# A nanobody against a bacterial cupin domain-containing protein

Target sequence: MTYTPHEGPPETELQQTETGKRAAGPGWFVVNAREAPWERLEGGGQATLLEPKQHRFEQLGVNVHVLSPGEPSTKYHGESAQEGFLVISGECTLLVEGAERTLRAWDFFHCPAWTHHAIVGAGDGPCAIVMIGHRPDEEIDYPADPAAASYGAAADPPTNSGREAYADWPESAEVAYQEGWLPQVNRG

Starting nanobody (both chains are numbered sequentially, without an antibody scheme): EVQLVESGGGLVQPGGSLRLSCAASGGTFSSYIMGWFRQAPGKEREFVAAIHPKLGGTAYADSVKGRFTISADNSKNTAYLQMNSLKPEDTAVYYCAKLDLGLYTDWGQGTLVTVSS

Backbone model:
């Protein structure tokens, strides 16, 4: 047996935009989430835009989501892809398959395929959550759910279409990071 | 720039009820979440309830679920907090706030609620 080397990708540049720094190519990069652009969906909080627009991550989707008290992150849904959620700071309410749980910093939610869930900001300030999703993530369902509906976070009628599920929410917008979303970072 | 004015606070006996109002003026009243917070003497401010006036979604702190009801009247740009079954622990200055770009930043002056046994 002989050693077979693999070449690593080059570093890709970050491009400064009006809302933050975003990678332009498929190579490796480092970006601070406080310097990345974010996407805000009114009624759905905000999440980082870490991926280059034309070079989506192939195996894992990753973002940082921030929810303030009373703010649902998504409509109640399940996907064909496995997901994982790690709370970094603050508190949120997890609605999952008829159960309700309070999550706090360093709680981890393992979300196998087709686990129906929604997350709502709770506690006294912002909740920051790392979300990781398997790719491909080709199928989704948005069922009815009375608990999620009470938060404004359920599709009515049930659907498999994101466009239909979110028709009653405003359009998303790209925004710059706002101080106060994430815990204070010690600077090196 | 949004201006928020709370009213309806007062002295009430345990088990009693009060309705707080938060009138919004200035700026553009839109589909932003409105919230109620409270601060008891010597304690940190805590979340009480929130409503998305356009979408109808509500959220409550565990300590007030089932006793407090948040609502909104979009024609009057006003949010309401109906507080029933009041306890001495509910004594606090109550503030309303508007969620803007993911943070509660536009605050009213507060209204005092005293629940005296």
């Amino acid at each position: 047996m002989t050693y077979t080397p693999h070449e690593g990708p080059p570093e890709t540049e970050l491009q400064q935009t009006e809302t933050g720094k975003r990678a332009a190519g498929p190579g490796w990069f480092v970006v601070n989430a406080r310097e990345a652009p974010w996407e805000r969906l009114e009624g759905g909080g905000q999440a980082t835009l870490l991926e280059p627009k034309q070079h989506r991550f192939e195996q894992l989707g990753v973002n940082v989501h921030v929810l303030s008290p009373g703010e649902p992150s998504t409509k109640y849904h399940g996907e064909s892809a496995q997901e994982g959620f790690l709370v970094i700071s603050g508190e949120c309410t997890l609605l999952v398959e008829g159960a309700e749980r309070t999550l706090r910093a360093w709680d981890f939610f393992h979300c196998p395929a087709w686990t129906h869930h929604a997350i709502v900001g709770a506690g006294d300030g912002p909740c920051a959550i790392v979300m990781i999703g398997h790719r491909p993530d080709e199928e989704i369902d948005y069922p009815a759910d009375p608990a999620a509906a009470s938060y404004g976070a359920a599709a009515d009628p049930p659907t498999n279409s994101g466009r239909e599920a979110y028709a009653d929410w405003p359009e998303s917008a790209e925004v710059a990071y706002q101080e106060g979303w994430l815990p204070q970072v010690n600077r090196g | 720039e949004v201006q928020l004015v709370e009213s309806g606070g007062g002295l009430v006996q345990p088990g009693g009820s009060l309705r707080l109002s938060c009138a919004a003026s200035g700026g553009t009243f839109s589909s932003y979440i409105m919230g109620w917070f409270r601060q008891a003497p010597g304690k940190e401010r805590e979340f009480v309830a929130a409503i998305h006036p356009k979408l109808g979604g509500t959220a409550y702190a565990d300590s007030v679920k089932g006793r407090f009801t948040i609502s909104a009247d979009n024609s009057k740009n006003t949010a309401y907090l109906q507080m029933n079954s009041l306890k001495p622990e509910d004594t606090a200055v109550y503030y309303c706030a508007k969620l803007d770009l993911g943070l509660y930043t536009d605050w009213g002056q507060g209204t005092l609620v005293t629940v005296s046994s």

Every structure and outcome here is a computed prediction, untested by experiment.

## CDR1 and CDR3

Round 1. With aspartate in place of both Ser31 and Gly102, would the nanobody be expected to bind less well than the reference, our best design so far?

Prediction: Yes, far less well. In the reference, Ser31 in CDR1 grazes the target's Glu42, and the backbone of Gly102 in CDR3 hydrogen-bonds to the target's Ser68. The variant cannot be placed reliably. Charge repulsion near Glu42 or crowding at 102 could be responsible. The starting design remains the reference.

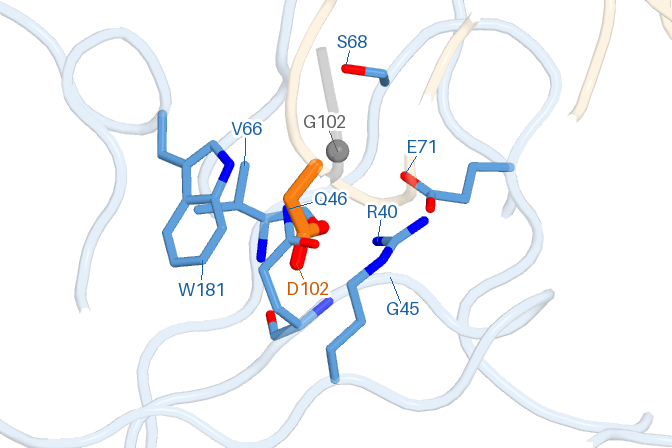
Aspartate in place of Gly102, overlaid on the earlier pose near the target's Ser68 and Trp181, with old side chains gray, new ones orange and target residues blue. The close-ups each come from a single predicted structure, whose polar contacts are dashed; a bond that most other predictions lack is treated as absent in the text.

Round 2. True or false: glutamine in place of Leu101 weakens modelled binding.

Prediction: False; it hardly shifts. The leucine's contact with the target's Gln178 disappears, but the backbone hydrogen bond to the target's Trp181 survives. The backbone may therefore matter more here than a hydrophobic side chain. With no gain, the reference keeps Leu101.

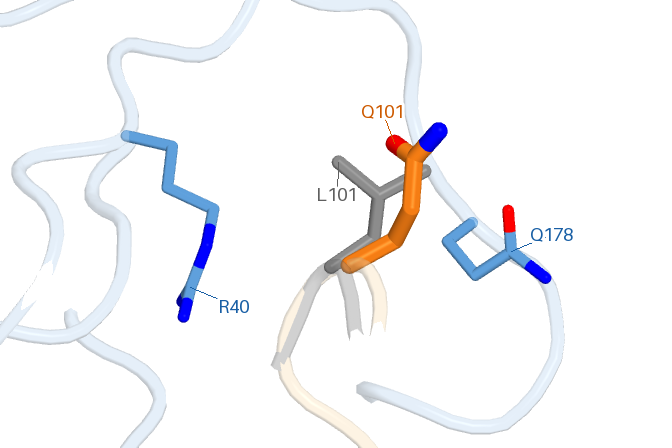
Glutamine in place of Leu101, with the target's Arg40 and Gln178.

## CDR3 around position 103

Round 3. Does methionine in place of Leu103 make the modelled binding less or more avid?

Prediction: Much less avid. Leu103 rests against the target's Gly180 and Trp181, whereas the variant finds no dependable position. Methionine is also hydrophobic, but longer and unbranched, so shape seems to count. It is discarded.

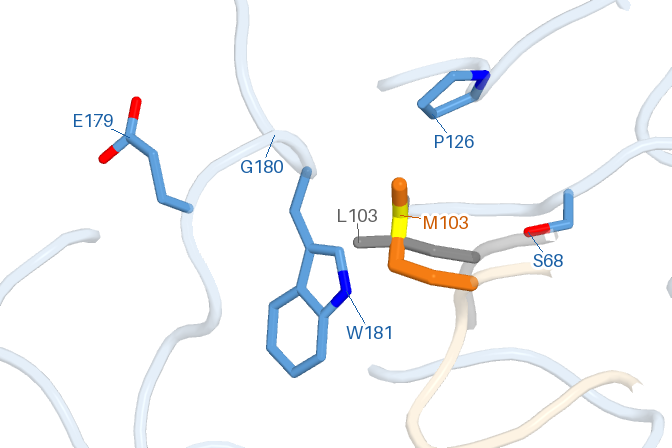
Methionine in place of Leu103, with the target's Glu179, Gly180 and Trp181.

Round 4. Is threonine in place of Leu103 harmful or helpful to the predicted complex?

Prediction: Very harmful. No trustworthy arrangement emerges. Shorter and more polar, threonine probably covers the target's Gly180 and Trp181 less well than leucine does. Leu103 stays.

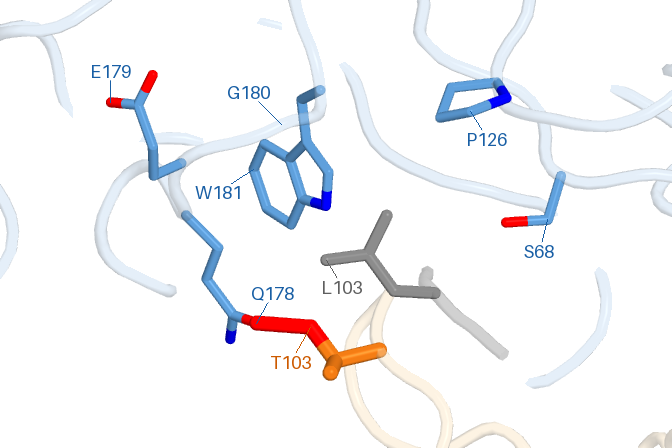
Threonine in place of Leu103, with the target's Pro126, Gly180 and Trp181.

Round 5. What's the verdict on isoleucine in place of Leu103?

Prediction: Unfavourable, with far weaker binding. Again the variant's placement is uncertain, and it is dropped. Isoleucine matches leucine in size and hydrophobicity but branches closer to the backbone, which suggests that the surface at the target's Gly180 and Trp181 selects for leucine's particular shape.

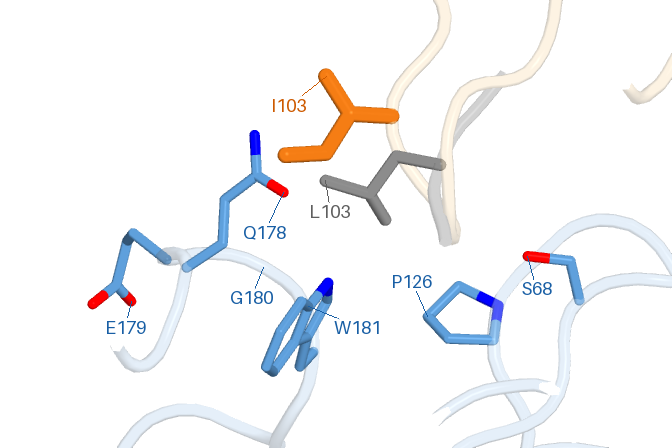
Isoleucine in place of Leu103, with the target's Ser68, Gly180 and Trp181.

Round 6. What verdict describes the expected effect on binding of methionine in place of Leu101 plus histidine in place of Tyr104?

Prediction: Decline, and a steep one. Leu101 meets the target's Gln178 and Trp181. Tyr104 lies against the target's Ser68 and Pro69 and hydrogen-bonds to the proline's backbone. The variant has no reliable fit and is set aside. Since position 101 tolerates glutamine, the smaller ring at 104 is the likelier cause, though neither replacement is tested alone.

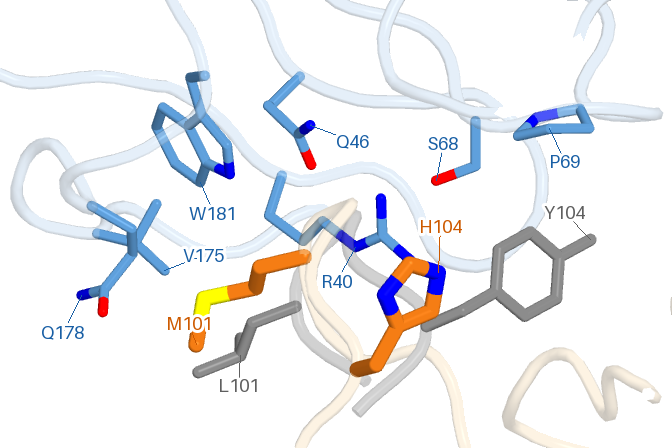
Methionine in place of Leu101 and histidine in place of Tyr104, with the target's Ser68, Pro69, Gln178 and Trp181.

Round 7. Would asparagine in place of Gly57, with valine in place of Leu103, be expected to bind less well than the reference?

Prediction: Yes, much less well. Gly57 in CDR2 skims the target's Ser150, Tyr151 and Gly152. The variant cannot be positioned with confidence and is not kept. Valine may fall short of leucine's contact with the target's Gly180 and Trp181, but asparagine could also contribute.

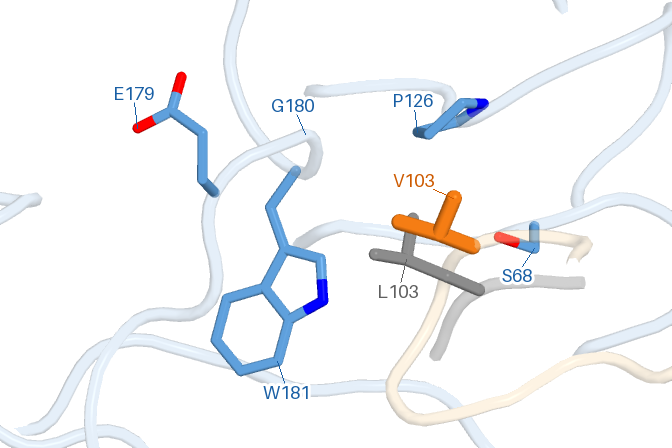
Valine in place of Leu103, with the target's Glu179, Gly180 and Trp181.

Round 8. True or false: valine in place of Leu99 makes a weaker binder in the model.

Prediction: True, far weaker. Leu99 in CDR3 leans on the target's Glu71, whose side-chain carbons can meet a hydrophobic partner despite the charged tip. Valine yields no convincing complex, perhaps because its shape suits that contact or the loop less well. Leucine remains.

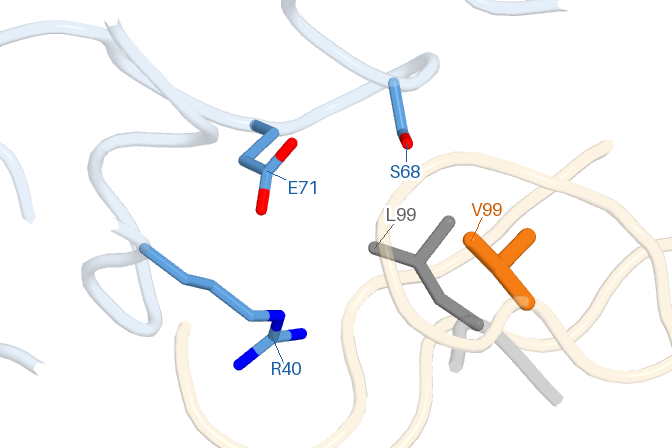
Valine in place of Leu99, with the target's Arg40, Ser68 and Glu71.

## Across the three loops

Round 9. Is modelled binding less or more avid with tyrosine in place of Thr58 and valine in place of Leu103?

Prediction: Far less avid. Thr58 in CDR2 shares a backbone-to-backbone hydrogen bond with the target's Ser150. Tyr58 instead uses its side chain to hydrogen-bond to Ser150, and lies against that residue and Tyr151. Val103 only brushes the target's Glu179, giving up Gly180 and Trp181.

The whole nanobody shifts. Its Phe47 loses the target's Pro69 and a backbone hydrogen bond to Asp124, settling against Gly123 and Asp124 instead. Its Ala59 leaves the target's Tyr151, and its His52 reaches the target's Gly43. The new contacts apparently do not repay the losses, and neither replacement is kept.

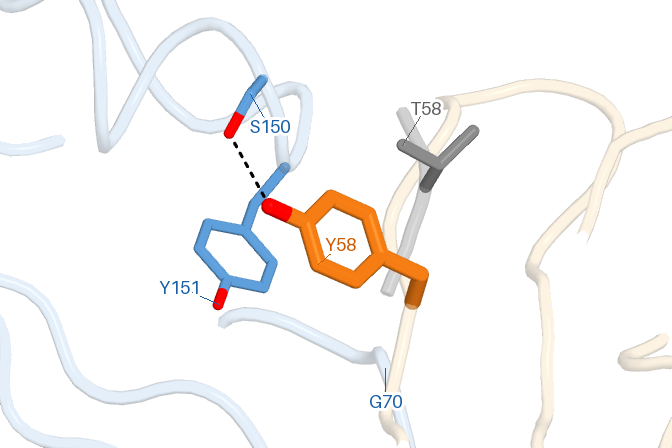
Tyrosine in place of Thr58, with the target's Gly70, Ser150 and Tyr151.

Round 10. Is threonine in place of Ser31, with aspartate in place of Leu103, harmful or helpful to the predicted complex?

Prediction: Severely harmful. The pair gives no credible placement and is dropped. Ser31 has only a glancing contact with the target's Glu42, so suspicion falls on trading leucine for a charge beside the target's Gly180 and Trp181, though the effects are not separated.

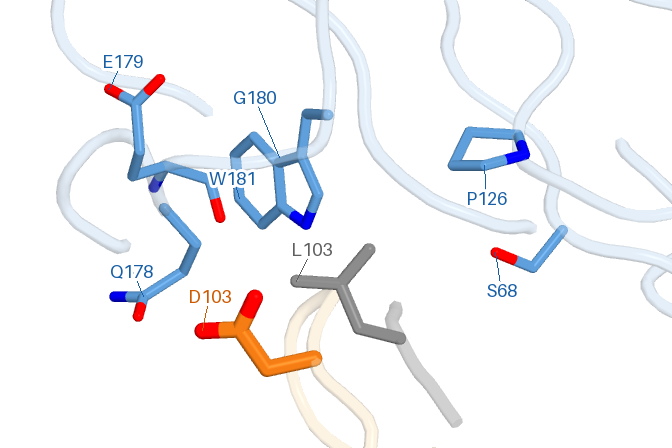
Aspartate in place of Leu103, overlaid on the earlier pose near the target's Glu179, Gly180 and Trp181.

Round 11. What's the verdict on serine in place of Tyr32?

Prediction: Favourable: binding improves. Old and new residues alike only graze the target's Glu42, so local contacts do not explain the gain. Elsewhere, the nanobody's Thr58 adds a side-chain hydrogen bond to the backbone of the target's Ser150. Removing the bulky CDR1 ring may let the loops settle differently. The Ser32 variant becomes the reference.

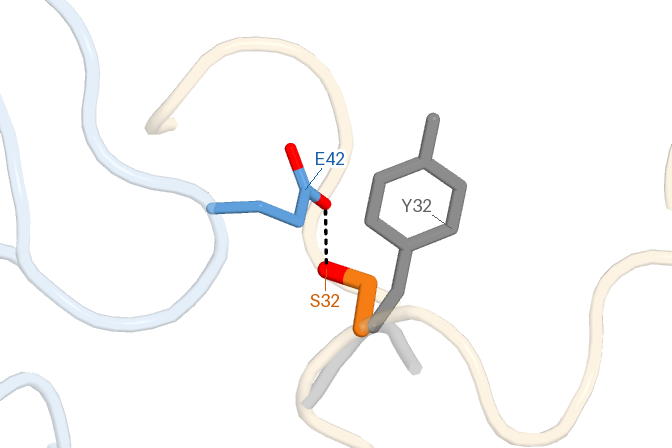
Serine in place of Tyr32, with the target's Glu42.

Round 12. What is expected of binding with tyrosine in place of Leu55 and serine in place of Gly102?

Prediction: Deterioration, by a wide margin. In the reference, Leu55 in CDR2 contacts the target's Trp169, and Gly102 makes its backbone hydrogen bond to the target's Ser68. The variant has no dependable arrangement and is discarded. As in round 1, a side chain at 102 may crowd or distort the loop, but the bulkier residue at 55 could also be responsible.

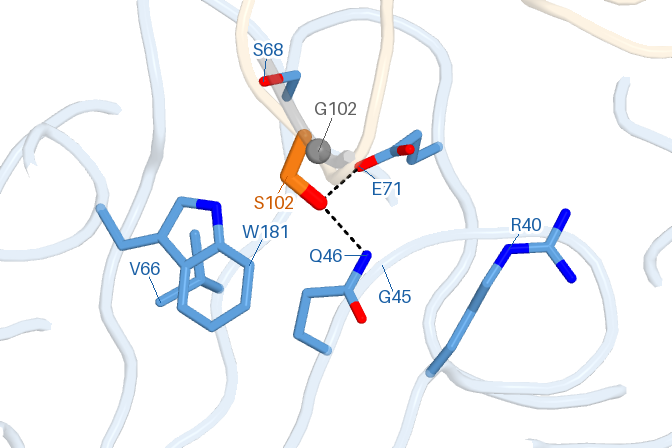
Serine in place of Gly102, with the target's Gln46, Ser68 and Trp181.

Round 13. Would leucine in place of Ile33, with isoleucine in place of Thr58, be expected to bind less well than the reference?

Prediction: No, it would bind better. Leu33 in CDR1 keeps isoleucine's contact with the target's Glu71 and also reaches Gly70. Ile58 retains the backbone-to-backbone hydrogen bond with the target's Ser150 but lacks threonine's hydroxyl bond, so that bond seems dispensable. The nanobody's Leu55 gains contact with the target's Pro170, while its Glu46 approaches the target's Asp124, a potentially repulsive pairing. Better packing may explain the gain, but neither replacement can be credited alone. Both enter the reference.

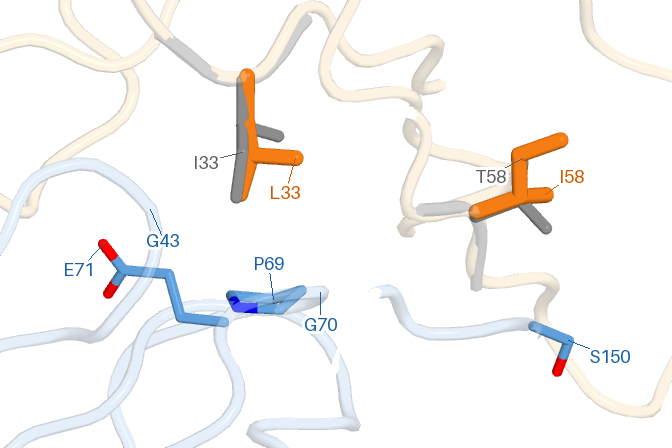
Leucine in place of Ile33 and isoleucine in place of Thr58, with the target's Gly70, Glu71 and Ser150.

## CDR3 beside the target's Glu71

Round 14. True or false: glycine in place of Leu99 weakens modelled binding.

Prediction: True, and greatly. The variant cannot be placed with any assurance. Glycine removes the side chain that meets the target's Glu71 and may also loosen CDR3. The reference keeps Leu99.

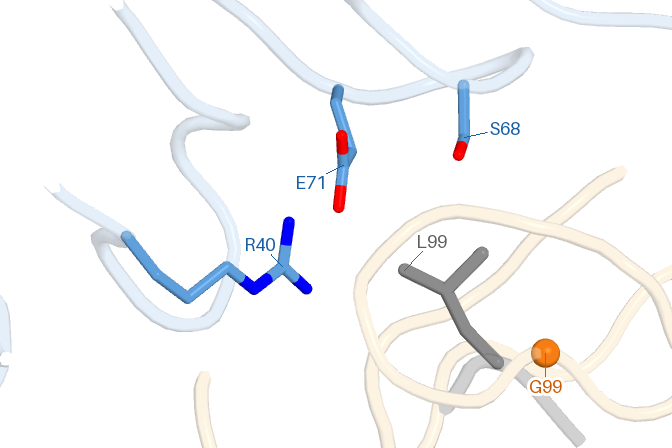
Glycine in place of Leu99, with the target's Arg40, Ser68 and Glu71.

Round 15. Do tyrosine in place of Leu99 and serine in place of Leu101 make modelled binding less or more avid?

Prediction: Much less avid. Tyr99 keeps contact with the target's Glu71, hydrogen-bonds to it and also reaches Ser68. Ser101, however, only skirts the target's Arg40, Gln178 and Trp181, losing the backbone hydrogen bond to Trp181 that glutamine preserves. The nanobody's Leu33 also loses the target's Gly70. These losses may outweigh the tyrosine's gains, and neither replacement is kept.

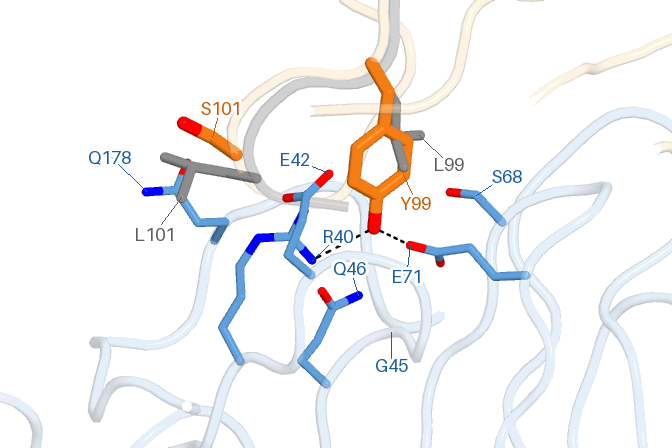
Tyrosine in place of Leu99 and serine in place of Leu101, with the target's Arg40, Ser68, Glu71 and Gln178.

## The whole interface

The best design comes from round 13 and carries Ser32, Leu33 and Ile58. It is predicted to bind better than the start, with a confidently modelled interface.

Final sequence: EVQLVESGGGLVQPGGSLRLSCAASGGTFSSSLMGWFRQAPGKEREFVAAIHPKLGGIAYADSVKGRFTISADNSKNTAYLQMNSLKPEDTAVYYCAKLDLGLYTDWGQGTLVTVSS

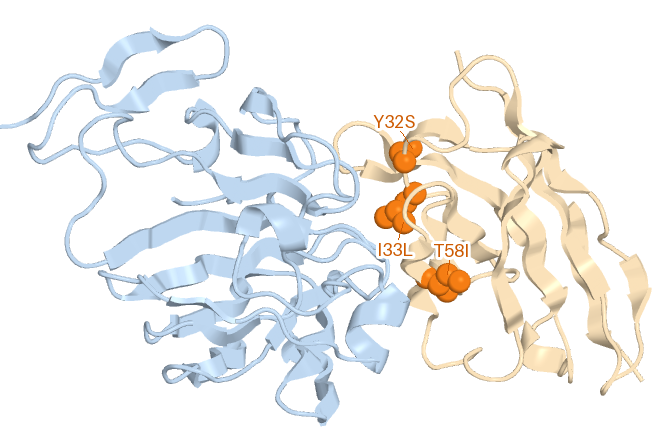
The final complex, with the target pale blue, the nanobody pale orange and the side chains that differ from the start as orange spheres.

What does this target want? The predictions favor keeping CDR3 largely intact: leucine at 103 against the target's Gly180 and Trp181, and leucine at 99 against its Glu71. Position 101 accepts leucine or glutamine, both preserving the backbone bond to the target's Trp181. Gly102 and Tyr104, facing the target's Ser68 and Pro69, also seem worth keeping, although they are only replaced in pairs with other positions.

In CDR1 and CDR2, the predictions favor a small serine at 32 and the combination of Leu33, against the target's Gly70 and Glu71, with Ile58, whose backbone bonds to its Ser150. Leu55 adds contact with the target's Pro170. Further support comes from positions never varied: Phe47 at the target's Pro69 and Asp124, Ala59 at its Tyr151, and Lys65 in a salt bridge with its Glu100.

The predictions argue against shortening the side chain at 99, swapping Leu103 even for a close relative, and gaining new contacts at the cost of established backbone hydrogen bonds.